Side-chain replacements in a nanobody against a phage terminase small subunit

The starting design was a nanobody that sat with its CDR2 and CDR3 loops against a largely helical surface of the P27 family phage terminase small subunit from Finegoldia magna. All structures and outcomes described here were computed, not measured. Residues are numbered sequentially along each chain, without an antibody numbering scheme.

Target sequence: MIKTKDIKKYLLDNVEEQDPVTLEKIDRYIEFVEVLQMLLNTVKEVGVTTVTTNATQKFTKANPALAEINKLNTQLLNIERSFKFKEKDIEVERVELI

Starting nanobody: QVQLQESGGGLVQAGGSLRLSCAASGSTISNRAMGWYRQAPGKEREFVAGILPGGLTYYADSVKGRFTISRDNDTVYLQMNSLKPEDTAVYYCAASLGLLPLYEGRVAYWGQGTQVTVSS

Computed backbone of the complex, before any changes:
Amino acid sequence: MIKTKDIKKYLLDNVEEQDPVTLEKIDRYIEFVEVLQMLLNTVKEVGVTTVTTNATQKFTKANPALAEINKLNTQLLNIERSFKFKEKDIEVERVELI
Amino acid sequence: QVQLQESGGGLVQAGGSLRLSCAASGSTISNRAMGWYRQAPGKEREFVAGILPGGLTYYADSVKGRFTISRDNDTVYLQMNSLKPEDTAVYYCAASLGLLPLYEGRVAYWGQGTQVTVSS
């Protein structure tokens, strides 16, 4: 799994400007990714496979973390859409994270 | 809708190599983070490798140095070298919800899976 420090570096390297609003968005994005990682880990530990359903329970109680994961994904997508990236496709070099 | 189809799986001896391909159809994946997951029998699906739209790659610790993810337009590849019996699993291609990193909760589309079996 990609480390959040490497995601932050990727964003810093690729945004058009590092103005204070953009820097705050990057920090907020990273915080939300960290919370998302925690929620995904909770789902693995609790093992809410019954969420994938039996046919007799059309109304099944899902792990509450699933609702929060969906909410965070929406917020992450909104932040992603608000970033202004450089004309990056020509200048961005491939970097392997080892 | 995006449809993902894996190919290139099979049976291989330990130490061998395989190259998996994932073809996308229905719409482009060029602006999506893409990756590979795998699931061994009786285990949870685990992340293997990911690639961002800008070409940045990242790997699970268990496959670093042995596996290489790459992409062109609507195809994603996984070159698997120095295969071990522990790499035996169904491998799934995954497309992210957005343009930044792939996490299981951010996967919008899964492939059907391709079996990789590594014999000792």

In CDR2, Leu52 and Leu56 rested on target Tyr10, and Tyr58 on target Ile2. CDR3 spread further, with Leu99 against target Phe85, Leu100 among target Tyr10, Leu11, Tyr29 and Glu80, and Pro101 on target Ile2 and Ile7. Its Tyr103 lay along the target helix bearing Val33, Gln37 and Leu40, and its Arg106 formed a salt bridge with target Glu80.

The first candidate, Leu52Phe/Gly54Arg, altered a CDR2 leucine that lay on target Tyr10 and a glycine that only grazed it. The predicted outcome was a gain of affinity, and this became the best design so far. In a shifted pose, Phe52 covered target Ile2 and Tyr10. Arg54 lay against target Tyr10 and Asn14, made a backbone hydrogen bond to Tyr10, and hydrogen-bonded to the backbone of target Lys86. Either the broader ring or the long polar side chain could have accounted for the gain.

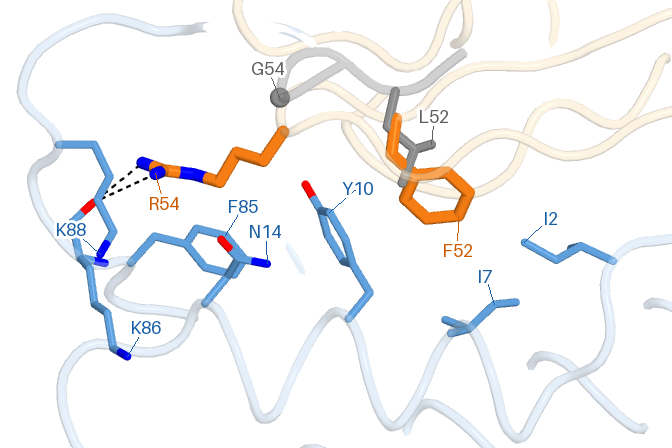
Leu52Phe/Gly54Arg near target Ile2, Tyr10, Asn14 and Lys86, with old side chains in gray, new ones in orange and target residues in blue. Only one of the repeated predictions is pictured each time, with dashes for its possible hydrogen bonds; the text goes by what most predictions agree on, which may be fewer bonds.

Arg54Ile exchanged that arginine, with its links to target Tyr10, Asn14 and Lys86, for a branched hydrocarbon. Set against the best design so far, its predicted affinity came out far behind. No reliable pose emerged, perhaps because isoleucine lacks arginine's reach and cannot donate a side-chain hydrogen bond.

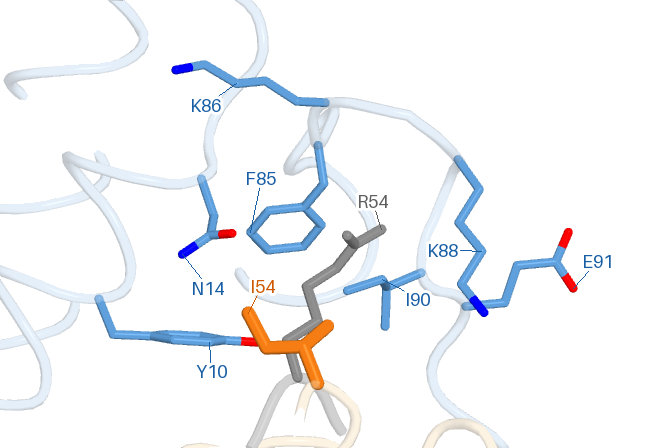
Arg54Ile near target Tyr10, Asn14 and Lys86.

Gly55Asp/Leu99Phe changed a CDR2 glycine with no stable contact and a CDR3 leucine touching target Glu80 and Phe85. With both applied, binding was predicted to go down. Phe99 kept the leucine's partners and Asp55 found none, but the pose moved and Arg54 lost hold of target Tyr10. A disturbed CDR2 was a plausible cause.

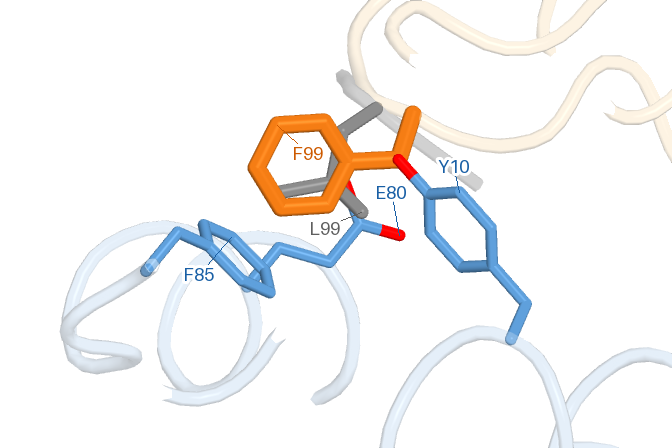
Leu99Phe beside target Tyr10, Glu80 and Phe85.

Arg54Gly/Leu99Arg removed the side chain reaching target Asn14 and Lys86 and put a charge on the position facing target Phe85. The predicted change in binding was a large decrease, and the binder could not be placed with confidence. Since the starting design had docked with Gly54, the charge at position 99 may have contributed.

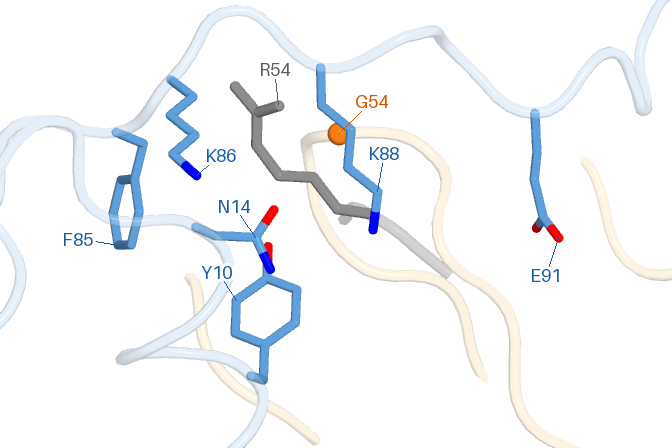
Arg54Gly near target Tyr10, Asn14 and Lys86.

Phe52Asp replaced the ring covering target Ile2 and Tyr10. It appeared to leave predicted affinity far lower, with no dependable pose. A short carboxylate would probably cover little of this nonpolar patch and be costly to strip of water.

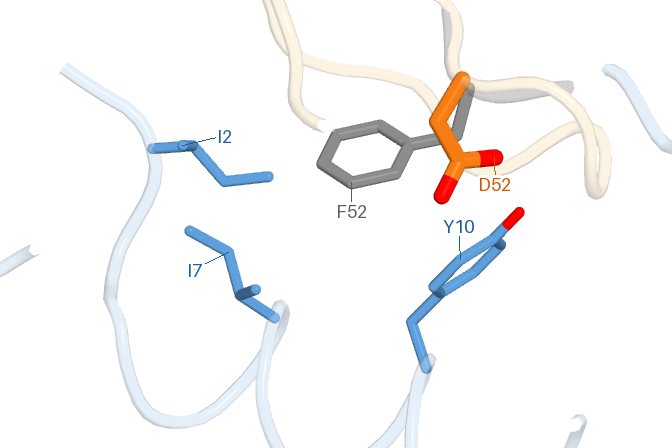
Phe52Asp, laid onto the earlier design's pose, near target Ile2, Ile7 and Tyr10.

Phe52Gly/Tyr58Lys took away the same ring together with the tyrosine resting on target Ile2. The candidate was expected to fall far short of the best design so far. Its placement was uncertain, plausibly because Ile2 had lost both aromatic partners at once.

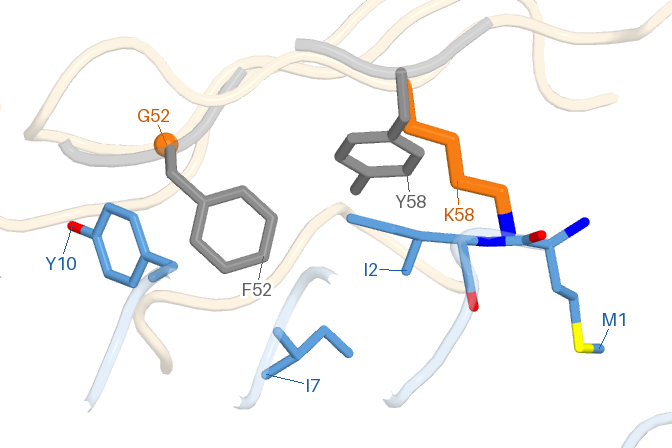
Phe52Gly/Tyr58Lys, laid onto the earlier design's pose, near target Ile2, Ile7 and Tyr10.

Ile51Phe enlarged a CDR2 residue with no lasting target contact. The predicted outcome was a loss of affinity. Phe51 also made none, while Arg54 lost its contacts with target Tyr10 and the backbone hydrogen bond passed to binder Pro53. The extra bulk may have reshaped the loop from behind.

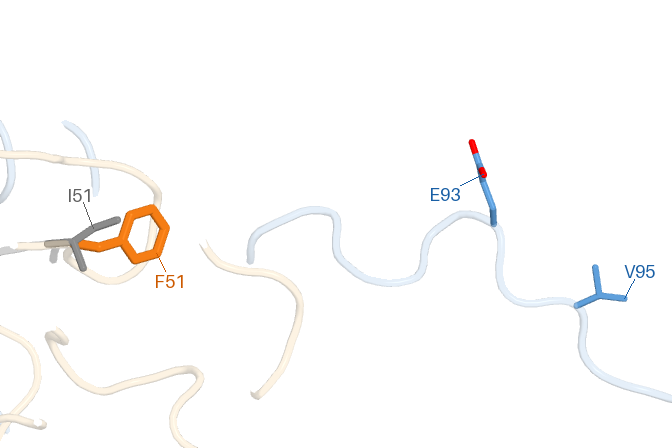
Ile51Phe with target Glu93 and Val95.

Gly55Lys added a long basic side chain at another CDR2 position without a regular partner. Its computed affinity came out behind that of the best design so far. The lysine engaged nothing consistently and the pose shifted. As aspartate here had also accompanied a loss, the loop may have needed glycine's backbone freedom.

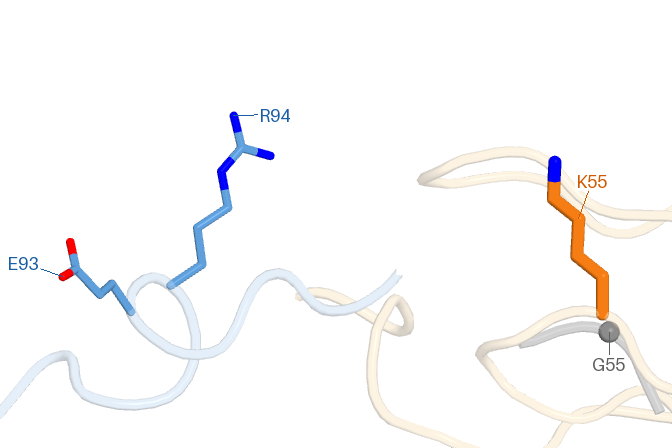
Gly55Lys with target Glu93 and Arg94.

Tyr58Trp widened the ring lying on target Ile2. With this replacement, binding was predicted to stay about flat, and Tyr58 was retained. Tryptophan touched the same isoleucine and nothing new, suggesting that either ring sufficed.

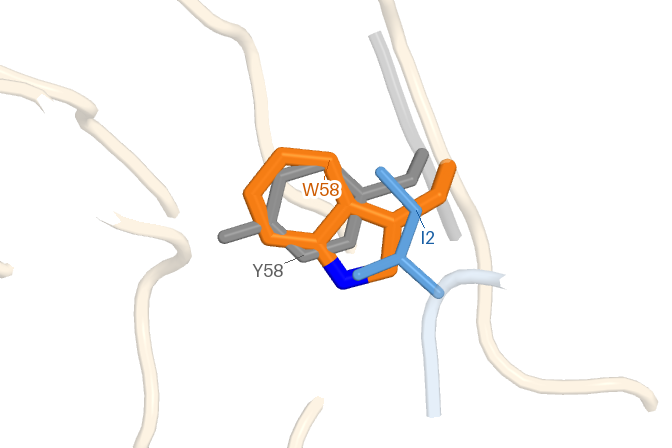
Tyr58Trp beside target Ile2.

Asn31Arg/Ile51Lys/Pro101Trp altered two residues without stable contacts, in CDR1 and CDR2, and the CDR3 proline that touched target Ile7. The predicted change in binding was a decrease. Arg31 formed a salt bridge with target Asp89, but Lys51 and Trp101 found no steady partners. As the pose moved, hydrogen bonds from Arg54 to target Tyr10 and from Tyr103 to target Gln37 disappeared. The new ion pair apparently could not offset these losses.

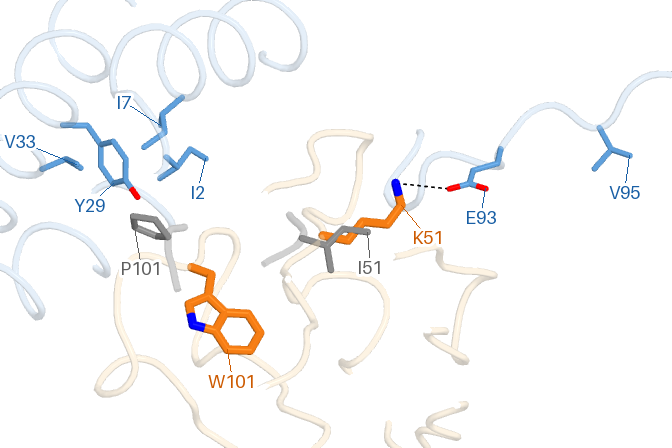
Ile51Lys/Pro101Trp with target Ile2, Ile7, Val33 and Glu93.

Phe52Arg/Arg54Thr/Tyr103Trp changed both CDR2 residues introduced around target Tyr10, along with the tyrosine touching target Met1, Leu36, Gln37 and Leu40. Together these seemed to leave predicted affinity far lower, and no convincing complex was obtained. Earlier results at positions 52 and 54 offered a likely explanation, leaving the tryptophan's effect unknown.

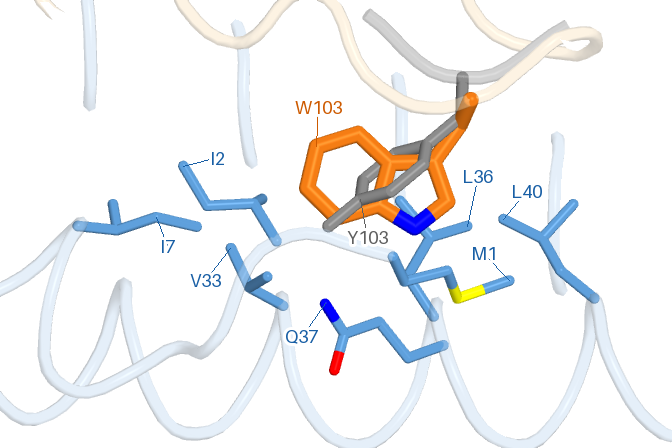
Tyr103Trp, with the variant laid onto the earlier design's pose, near target Leu36, Gln37 and Leu40.

Leu99Phe was then made alone, at the position touching target Glu80 and Phe85. The candidate was expected to surpass the best design so far, and took its place. In an adjusted pose, the ring reached target Leu11, Tyr29 and Phe83 while keeping the earlier contacts, including a backbone hydrogen bond to Glu80. Target Ile7 now met binder Phe52 instead of Pro101. Fuller occupation of a hydrophobic pocket probably helped, and the result pointed to Gly55Asp as the liability in the earlier pairing.

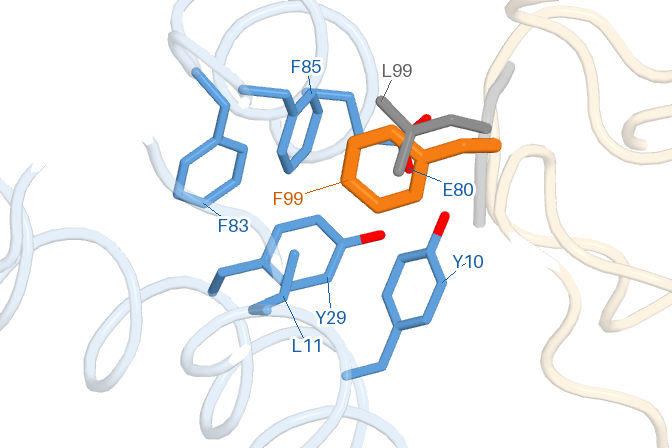
Leu99Phe among target Leu11, Tyr29, Glu80, Phe83 and Phe85.

Phe99Lys/Tyr103Met replaced that ring and the tyrosine now resting on target Leu36 and Leu40. The predicted outcome was a large loss of affinity. Lys99 kept only the backbone bond to target Glu80, Met103 met target Val33 and Gln37, and binder Arg54 came away from target Tyr10. A new salt bridge between framework Glu44 and target Lys44 did not compensate. The pocket seemed ill suited to a charge, although the methionine's share was unresolved.

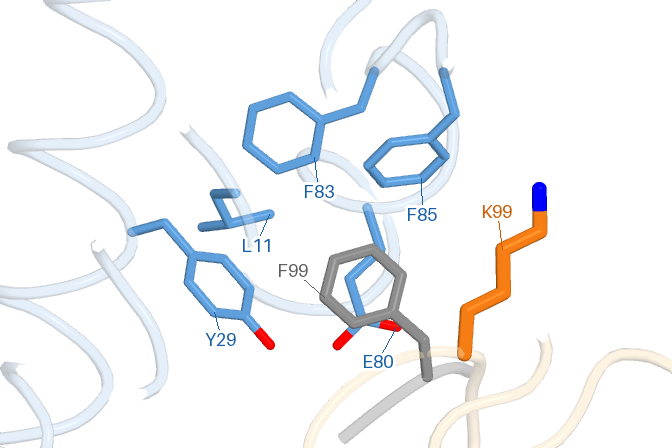
Phe99Lys with target Leu11, Tyr29, Glu80, Phe83 and Phe85.

Tyr103Thr alone shortened the side chain on target Leu36 and Leu40. Against the best design so far, its predicted affinity came out behind. Threonine made no persistent contact, and in the shifted pose target Ile7 returned from binder Phe52 to Pro101. Uncovering the two leucines was the likely cost.

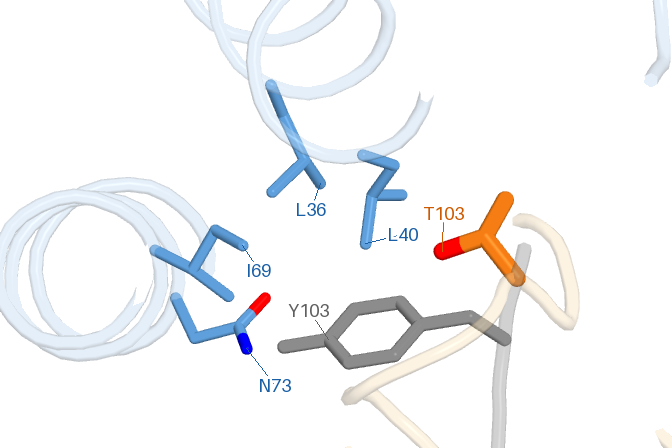
Tyr103Thr near target Leu36 and Leu40.

Pro101Leu/Tyr103Thr/Arg106Gln combined that replacement with two others in CDR3. Pro101 had no stable partner, whereas Arg106 touched target Leu77, hydrogen-bonded to target Asn73 and formed the salt bridge with target Glu80. With all three applied, binding was predicted to go up, and the candidate became the best design so far. Thr103 now reached target Leu40, Gln106 lay against Asn73 and hydrogen-bonded to it, and Leu101 had no steady contact. These contacts did not explain the gain. Because threonine alone had been unfavorable, one or both companions presumably helped, perhaps by letting the loop settle differently.

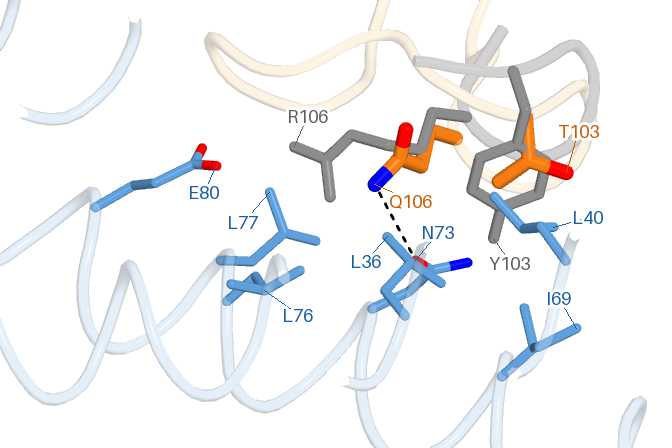
Tyr103Thr/Arg106Gln near target Leu40, Asn73, Leu77 and Glu80.

Pro53Trp/Leu56Trp enlarged a CDR2 proline that skimmed target Tyr10 and Lys88 and a leucine lying on target Ile2 and Tyr10. The predicted change in binding was a large decrease, without a trustworthy pose. Two indole rings may have crowded the loop, or the proline may have been needed for its shape.

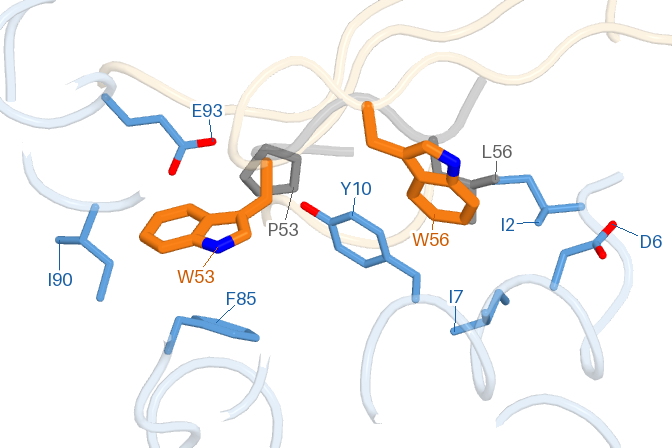
Pro53Trp/Leu56Trp near target Ile2, Ile7 and Tyr10.

Phe99Leu restored the original residue in the pocket lined by target Leu11, Tyr29, Phe83 and Phe85. It seemed to leave predicted affinity about where it was, and Phe99 was kept. Leucine held only target Glu80 and Phe85, and binder Ser30 and Arg54 lost contact with target Lys88, but neighboring Leu100 picked up target Tyr29. That compensation might explain why the ring's advantage depended on the rest of CDR3.

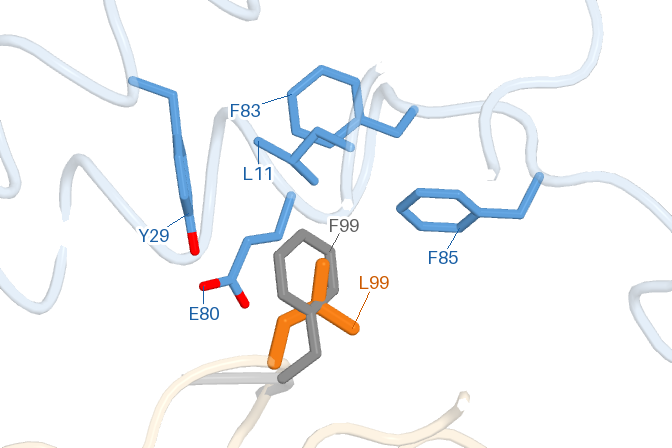
Phe99Leu among target Leu11, Tyr29, Phe83 and Phe85.

Leu102Gln altered a CDR3 leucine that lightly brushed target Ile2, Val33, Leu36, Gln37 and Leu40. The candidate was expected to fall short of the best design so far. Glutamine lay against Ile2 and hydrogen-bonded to Gln37, yet that bond may not have repaid the cost of placing an amide in mostly nonpolar surroundings.

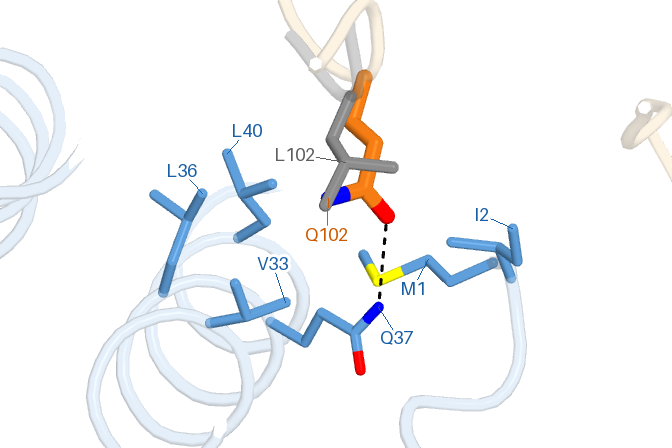
Leu102Gln near target Ile2, Val33, Leu36, Gln37 and Leu40.

Phe52Arg/Gly98Ile/Phe99Tyr changed the ring on target Ile2, Ile7 and Tyr10, a CDR3 glycine just touching target Leu77 and Glu80, and the ring in the pocket by target Phe85. The predicted outcome was a large loss of affinity, with no credible docking. Charge at position 52 was again a suspect, though added bulk at 98 or a buried hydroxyl at 99 could also have contributed.

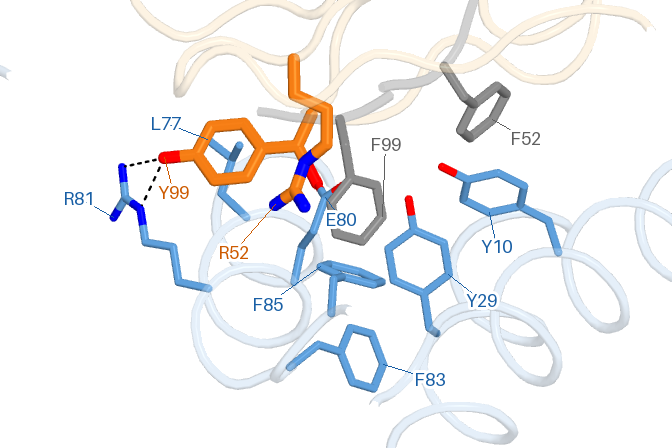
Phe52Arg/Phe99Tyr with target Tyr10, Tyr29, Glu80, Phe83 and Phe85.

The best design overall carried Leu52Phe/Gly54Arg/Leu99Phe/Pro101Leu/Tyr103Thr/Arg106Gln. It was predicted to bind far better than the starting nanobody, and its interface was modelled with confidence.

Final nanobody: QVQLQESGGGLVQAGGSLRLSCAASGSTISNRAMGWYRQAPGKEREFVAGIFPRGLTYYADSVKGRFTISRDNDTVYLQMNSLKPEDTAVYYCAASLGFLLLTEGQVAYWGQGTQVTVSS

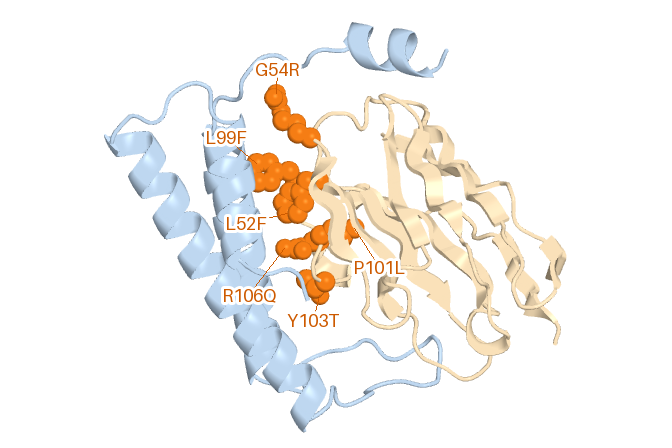
The final complex, with the target in pale blue, the binder in pale orange and side chains that differ from the start as orange spheres.

The predictions favored a binder covering two hydrophobic regions of this target. Around target Ile2, Ile7 and Tyr10, they favored phenylalanine at binder position 52, supported by Leu56 and either tyrosine or tryptophan at 58, with Arg54 reaching target Asn14 and the Lys86 backbone. In the pocket formed by target Leu11, Tyr29, Phe83 and Phe85, they favored a nonpolar residue at 99, where phenylalanine was as good as leucine or better. Along target Leu40 and Asn73, the smaller Thr103 and neutral Gln106 were favored as a set with Leu101, and the salt bridge to target Glu80 was dispensable in that setting.

The predictions went against candidates with a charge at binder position 52 or 99, glutamine at 102, or paired tryptophans at 53 and 56. They also favored leaving Ile51 and Gly55 alone, although neither steadily touched the target. Preserving nonpolar packing and the shape of CDR2 appeared to matter more than adding an isolated hydrogen bond or salt bridge.